Target, the flagellar protein FliT from Gammaproteobacteria: MLQLVSTGSLDNQDCEQMQVSRKRFRLAKLLRSTEEILNRAQQGDWETVEKLEHLRQMELAICFAETDHDDSPEIIEALAALVHMNKEITRLVEEARNRLVDQQQAKEVRQQAARSYEWED

Starting binder, a nanobody of 117 residues: QVQLQESGGGLVQPGGSLRLSCAASGFLSSLSFARWYRQAPGEEREFVAFILISSGLTNYADSVKGRFTISRDNGKNTLYLQMNSLKPEDTAVYFCVAVTRGLRSSWGQGTQVTVSS

Folding the sequences together gives this model.
Amino acid sequence: MLQLVSTGSLDNQDCEQMQVSRKRFRLAKLLRSTEEILNRAQQGDWETVEKLEHLRQMELAICFAETDHDDSPEIIEALAALVHMNKEITRLVEEARNRLVDQQQAKEVRQQAARSYEWED
Amino acid sequence: QVQLQESGGGLVQPGGSLRLSCAASGFLSSLSFARWYRQAPGEEREFVAFILISSGLTNYADSVKGRFTISRDNGKNTLYLQMNSLKPEDTAVYFCVAVTRGLRSSWGQGTQVTVSS
Repeated sequence: MLQLVSTGSLDNQDCEQMQVSRKRFRLAKLLRSTEEILNRAQQGDWETVEKLEHLRQMELAICFAETDHDDSPEIIEALAALVHMNKEITRLVEEARNRLVDQQQAKEVRQQAARSYEWED
Repeated sequence: QVQLQESGGGLVQPGGSLRLSCAASGFLSSLSFARWYRQAPGEEREFVAFILISSGLTNYADSVKGRFTISRDNGKNTLYLQMNSLKPEDTAVYFCVAVTRGLRSSWGQGTQVTVSS
């Protein structure tokens, strides 16, 4: 392996390895927090989902801003996993929100049928 | 690092089924996610299936949806790919890939699946 190990190359390699390690560490932490959000969403614990989403918001932006087409395969696969988890979290949140809207509409229909109450939107 | 060993490949007729196994050298709970890839001769590796180890969330390539199922058995530290309704275009070497919670990947050696009449 001839590339090398020239003196200047060694210093540059060490710096790039530190940056890759920081990206990897940051992304690993983000994946773990996103896994917790997904777990709480599957349990219907929406208060915790909202708090944890707020807490990870900056880190999410940083990780995607650091994305580079030269990223290692593991980083690219981890970003894809993050995207898959975010889509599922969104689906679960939208499903829960739609259920609440349907419950409110059913409540309004019962109240209108009883001729007792009207609601503002 | 986690070492992976695939098994269960072989020759099968169109419309048949196979179950691939991917035995891990450590606990599956140390992994973040796993994937199956496949590669036919002269082609690039193709994504097949994904599973998130913690929740069981799965995703599949469109070409295998409804026919293939990825799963895991934490007690046996083994990942599976159940392949039903196999077609000649499913012929490939199938690779199991696991990614640790520290985002280090390990690849199995691959197992050959051949679908031929």

The site is helical and spans two stretches of FliT, R24 to Q42 and E74 to E88. It mixes nonpolar side chains (L27, A28, L31, L38, A78, A81, M85) with basic R24 and R32, acidic E35, E74, E77 and E88, and polar N39, Q42 and H84. The nanobody meets it with its three variable loops, CDR1 to CDR3, and with framework residue Y37. Numbering runs sequentially along each chain and follows no antibody scheme. Every structure and every effect on binding described here is computed, and none is measured.

The first candidate carries S55W in the binder's CDR2, a replacement predicted to diminish binding sharply. The original serine only grazes the target's L38 and Q42, and with tryptophan no reliable binding pose emerges. A lightly touching residue does not necessarily have room to grow, and the large indole ring may simply not fit here.

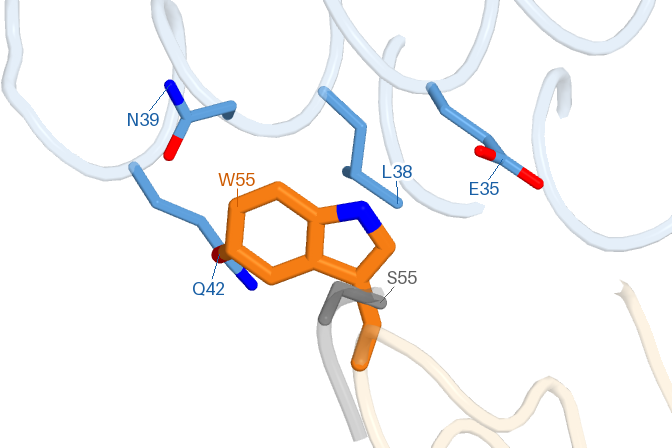
S55W beside the target's E35, L38, N39 and Q42, with the old side chain in gray, the new one in orange and target residues in blue. Each close-up shows one of several predicted models, with close polar atoms joined by dashes; the text counts only contacts that most of the models share.

L103T, in CDR3, is predicted to diminish binding greatly. The binder's leucine lies against the target's R24, L27, A28, L31 and A78, while its backbone hydrogen-bonds to R24. The threonine version cannot be placed on the target with confidence. Threonine is shorter and carries a hydroxyl, so it probably covers this largely nonpolar patch poorly.

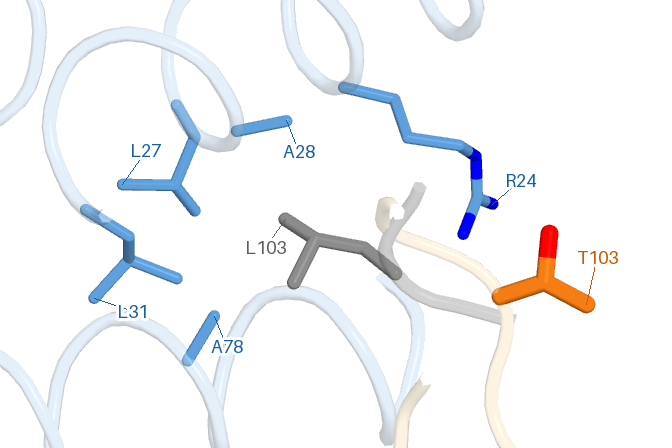
L103T, laid onto the earlier design's pose, with the target's R24, L27, A28, L31 and A78.

Pairing F33V in CDR1 with V97F in CDR3 is also predicted to diminish binding severely. Beforehand, the binder's F33 rests on the target's E77, A78 and A81, and its V97 just brushes E77. Afterward there is no dependable pose to inspect. Removing the ring at 33 could leave a gap and adding one at 97 could cause crowding, but the two effects cannot be separated.

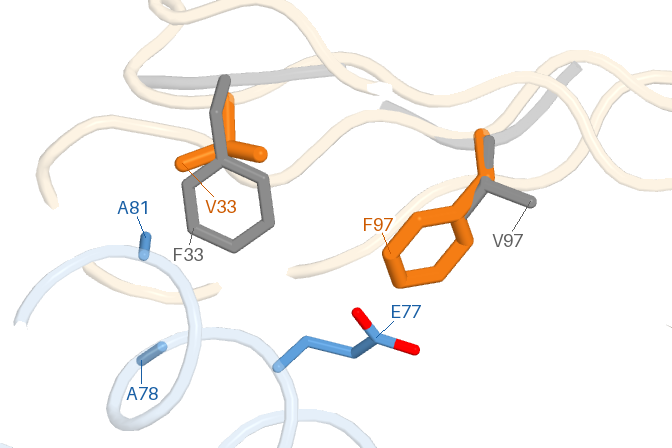
F33V and V97F with the target's E77, A78 and A81.

Again from the starting design, F33Y is predicted to boost binding. Phenylalanine touches the target's E77, A78 and A81, whereas tyrosine in this model packs only against A81, so the contacts do not explain the gain. Chemically, the change keeps the ring and adds a hydroxyl in a partly polar neighborhood. This candidate becomes the best design so far.

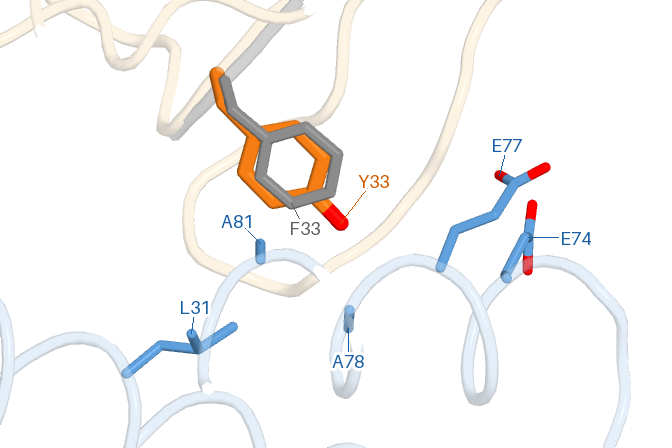
F33Y with the target's L31, E74, E77, A78 and A81.

On that background, L52Q in CDR2 and L103I in CDR3 together are predicted to boost binding substantially. Glutamine keeps leucine's packing against the target's E35 and M85 and adds a hydrogen bond to E35, a sensible use of an amide next to a carboxylate. Isoleucine preserves the backbone bond to R24 and the nonpolar contacts with L27, A28, L31 and A78, while trading packing on R24 for packing on E74.

CDR2 also engages more closely: the binder's S54 hydrogen-bonds to the target's N39, and S55 lies against L38 and makes a backbone hydrogen bond to Q42. Neither replacement can take the credit alone, and both are carried forward.

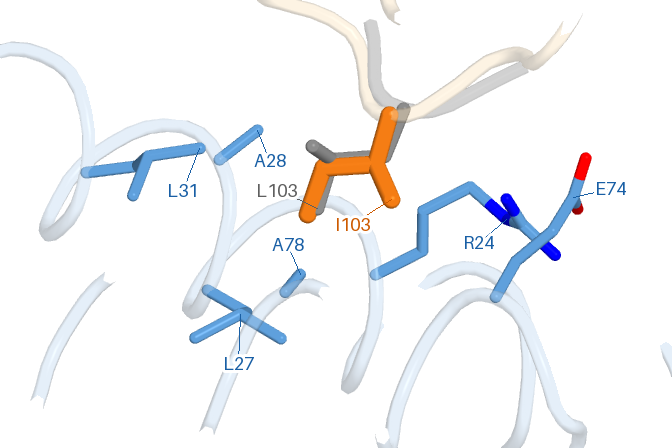
L103I with the target's R24, L27, A28, L31, E74 and A78.

With S105H in CDR3, predicted binding stays about level. The binder's serine packs against the target's E74 and hydrogen-bonds to it through side chain and backbone, while histidine keeps only the packing. Elsewhere, the binder's I103 loses touch with E74 and its R35 gains a salt bridge to the target's E77. These shifts may offset each other. The best design so far keeps serine.

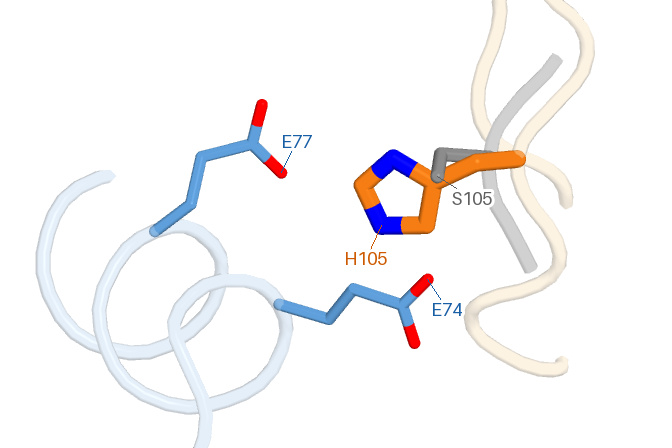
S105H with the target's E74 and E77.

The next candidate combines R35N in CDR1 with G102D in CDR3 and is predicted to boost binding. The binder's arginine had leaned on the target's E77 and hydrogen-bonded to its backbone; the shorter asparagine also hydrogen-bonds to E77. At 102, a glycine that scarcely reaches the target's R24 and A28 gives way to an aspartate that forms a salt bridge with R32.

The binder's Y33 gains packing against E77, while its S54 loses packing against the target's E35. The new charge pair is an appealing explanation, although this comparison cannot divide the credit. Both replacements join the best design so far.

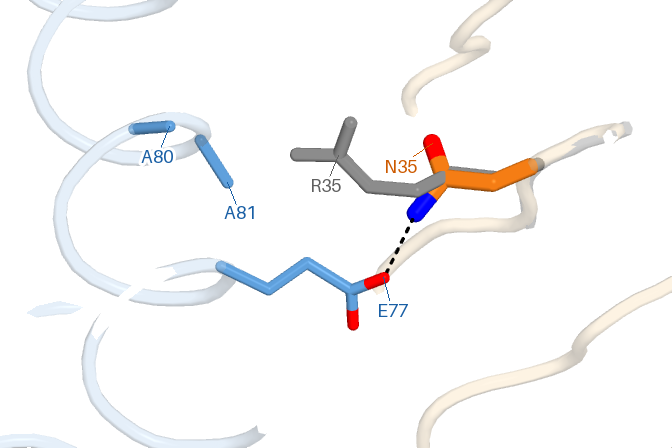
R35N with the target's E77, A80 and A81.

Reversing just one of them, with D102G, is predicted to diminish binding steeply. The salt bridge to the target's R32 disappears, and glycine makes only glancing contact with R24. This isolates the aspartate as important when the binder carries N35. Its charge is the likely reason, though glycine may also loosen the loop. D102 stays.

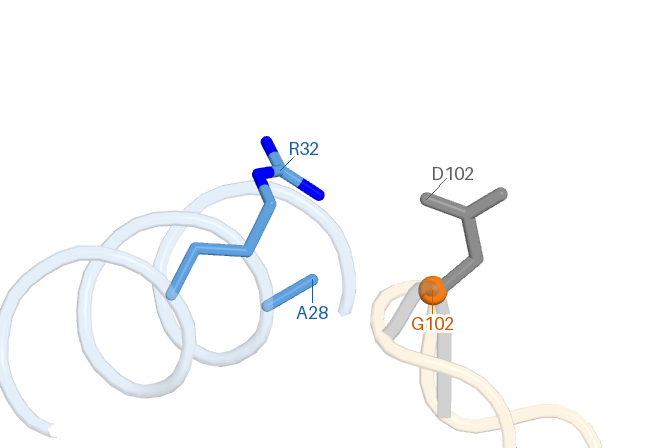
D102G with the target's A28 and R32.

Two CDR2 replacements, S55I and L57V, are together predicted to diminish binding. Isoleucine spreads over the target's E35, L38, N39 and Q42 but lacks the backbone bond to Q42 seen with serine. Valine retains leucine's contacts with L38 and E88 but no longer reaches H84 or M85, which gain contacts with the binder's F47 and F50, respectively.

The binder's S54 also loses its bond to the target's N39, and the salt bridges from its R101 to the target's E35 and from its D102 to R32 both break. Added packing apparently fails to repay these polar losses, whichever replacement causes them. Neither is kept.

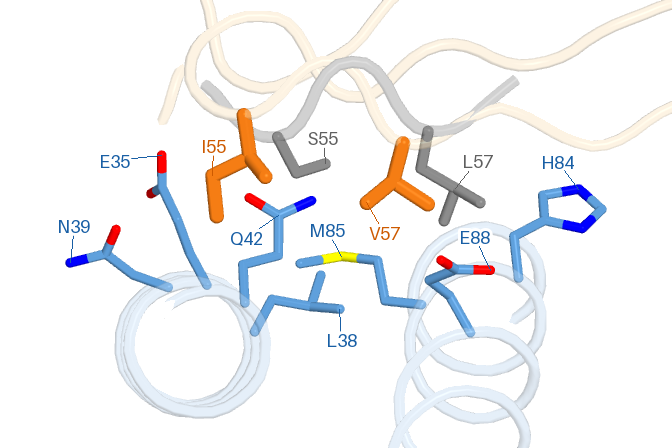
S55I and L57V with the target's E35, L38, N39, Q42, H84, M85 and E88.

R101K in CDR3 leaves predicted binding essentially unchanged. Like arginine, lysine packs against the target's R32, bonds to it through the backbone and forms a salt bridge with E35. The binder's Q52 also regains a hydrogen bond to E35 that is absent in the best design so far. Either long, positive side chain seems adequate, and arginine is retained.

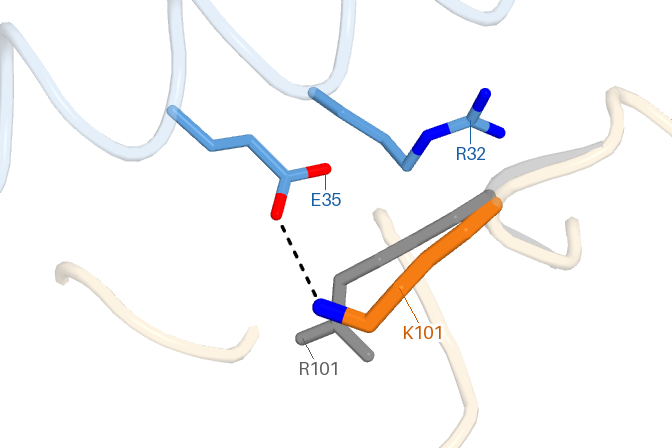
R101K with the target's R32 and E35.

Changing the same position with R101F, alongside D102S, is predicted to diminish binding. Phenylalanine lies against the target's R32 and E35, but the salt bridge and backbone bond made by arginine are gone. Serine gives up the bridge to R32 and only skims R24 and A28. The binder's Q52 picks up a bond to E35 and its I103 touches R24, apparently without compensating. Losing both charges is a plausible cause, though the share of each is unknown, and the pair is dropped.

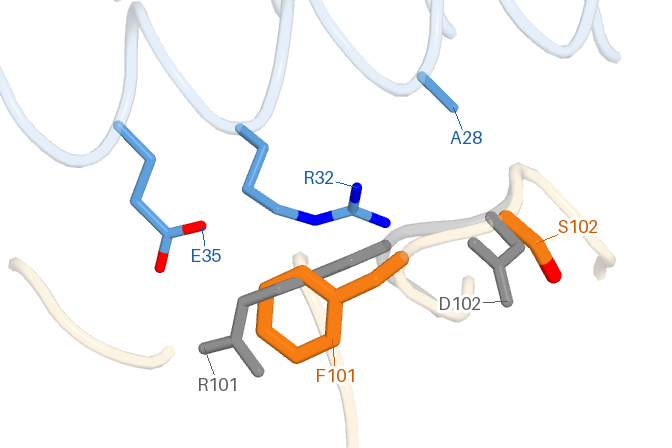
R101F and D102S with the target's A28, R32 and E35.

For Y33R in CDR1, the prediction is diminished binding. In the best design so far, the tyrosine packs against the target's L31, E77 and A81 and hydrogen-bonds to E77 and the backbone of A78. Arginine forms a salt bridge with E77 and keeps the A81 contact but loses the rest.

The binder's Y37 and N59 lose their hydrogen bonds to the target's E77 and H84, respectively, and its R101 loses the bridge to E35. New contacts appear from the binder's Q52 to E35, T58 to H84 and I103 to R24. A flat ring seems to suit this spot better than a flexible, charged chain, so tyrosine stays.

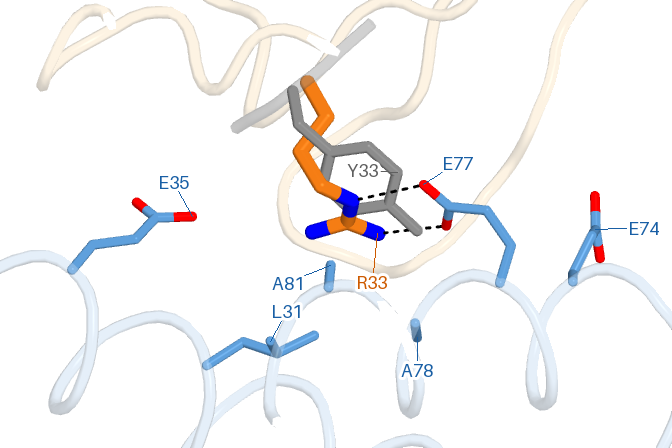
Y33R with the target's L31, E35, E74, E77, A78 and A81.

A candidate with N35E in CDR1 and F50I in CDR2 is predicted to diminish binding heavily. The binder's asparagine had bonded to the target's E77; glutamate instead touches A81 and hydrogen-bonds to H84. Isoleucine keeps phenylalanine's contacts with A81 and H84 and adds M85.

The binder's F47 and N59 gain contacts with H84, and its L57 with the target's I89. However, its Y33 loses packing on E77 and the bond to A78, and its Y37 loses the bond to E77. Repulsion between the new glutamate and the target's E77 could explain this shift, but F50I may contribute. Neither is carried forward.

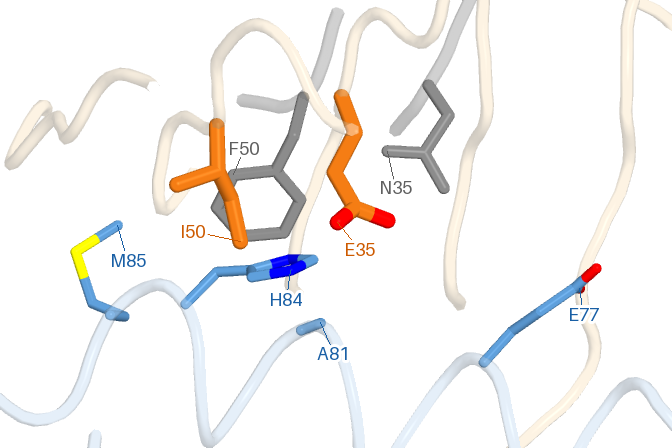
N35E and F50I with the target's E77, A81, H84 and M85.

Restoring the original ring with Y33F has little effect on predicted binding. Phenylalanine packs against the target's E77, A78 and A81, without tyrosine's hydrogen bonds or L31 contact. The binder's N35 loses its bond to E77, while its S54 gains packing on the target's E35. Tyrosine is kept, but its earlier advantage appears to depend on the surrounding sequence, with the ring doing most of the work here.

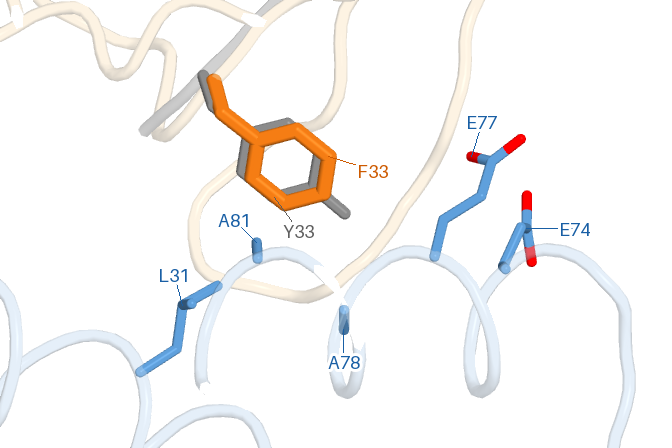
Y33F with the target's L31, E74, E77, A78 and A81.

S55N in CDR2 is predicted to diminish binding by a wide margin. Asparagine still touches the target's L38 and makes its own hydrogen bond to N39, but the backbone bond to Q42 is lost, as is the bond from the binder's S54 to N39. Together with the tryptophan and isoleucine candidates, this suggests that the loop sits best with a small residue at 55. Serine remains.

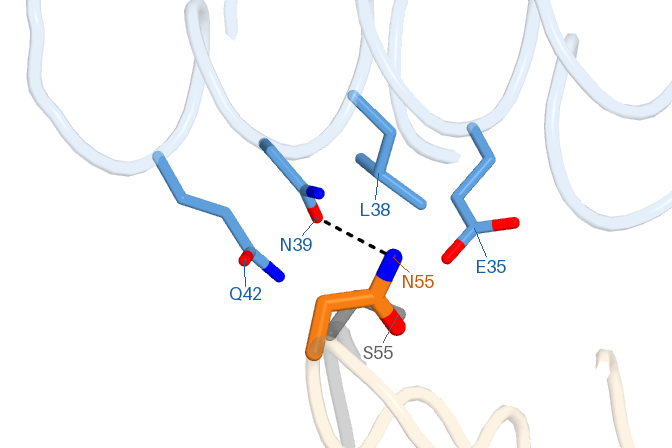
S55N with the target's E35, L38, N39 and Q42.

Predicted binding holds roughly steady with N59T in CDR2. Asparagine both packs against the target's H84 and hydrogen-bonds to it, whereas threonine only packs, and the binder's L57 loses its H84 contact too. Those particular interactions seem dispensable, and the replacement is not adopted.

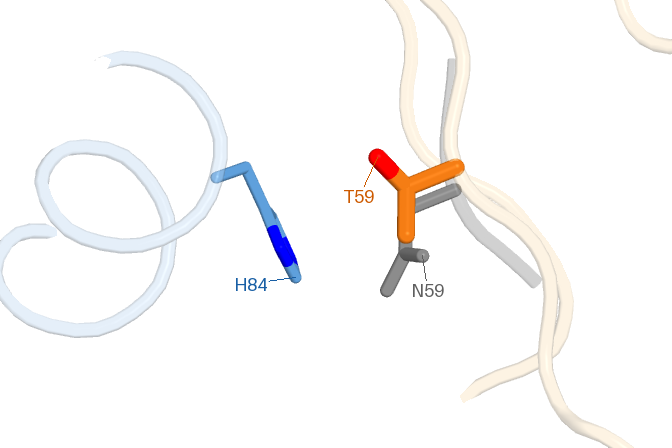
N59T with the target's H84.

The best design overall carries F33Y, R35N, L52Q, G102D and L103I. Its interface is modelled with confidence, and it is predicted to bind far better than the starting nanobody.

Its sequence: QVQLQESGGGLVQPGGSLRLSCAASGFLSSLSYANWYRQAPGEEREFVAFIQISSGLTNYADSVKGRFTISRDNGKNTLYLQMNSLKPEDTAVYFCVAVTRDIRSSWGQGTQVTVSS

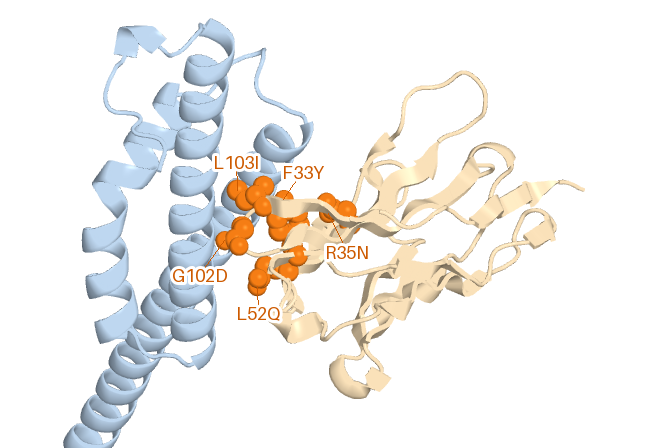
The final complex, with the target in pale blue, the binder in pale orange and side chains that differ from the start as orange spheres.

Against this face of FliT, the predictions favor nonpolar anchors bordered by matched charges and hydrogen bonds. Binder position 103 suits isoleucine or leucine over the target's L27, A28 and A78, and position 33 suits tyrosine or phenylalanine near E77 and A81. Aspartate at 102, facing the target's R32, has the clearest individual support, and arginine or lysine at 101 pairs with the target's E35.

In CDR2, the favored arrangement keeps serines at 54 and 55 by the target's N39 and Q42, with Q52, L57 and F50 covering the surface around M85 and H84, though only position 55 among these is tested alone. The binder's N35 and Y37 supply neutral hydrogen-bond partners for the target's E77, while positions 59 and 105 tolerate the changes tried.

The predictions disfavor enlarging binder residue 55, placing threonine at 103 or arginine at 33, and removing the negative charge at 102. Less certainly, because they come in paired changes, they also disfavor valine at 33 and an acidic residue at binder position 35, close to the target's E77.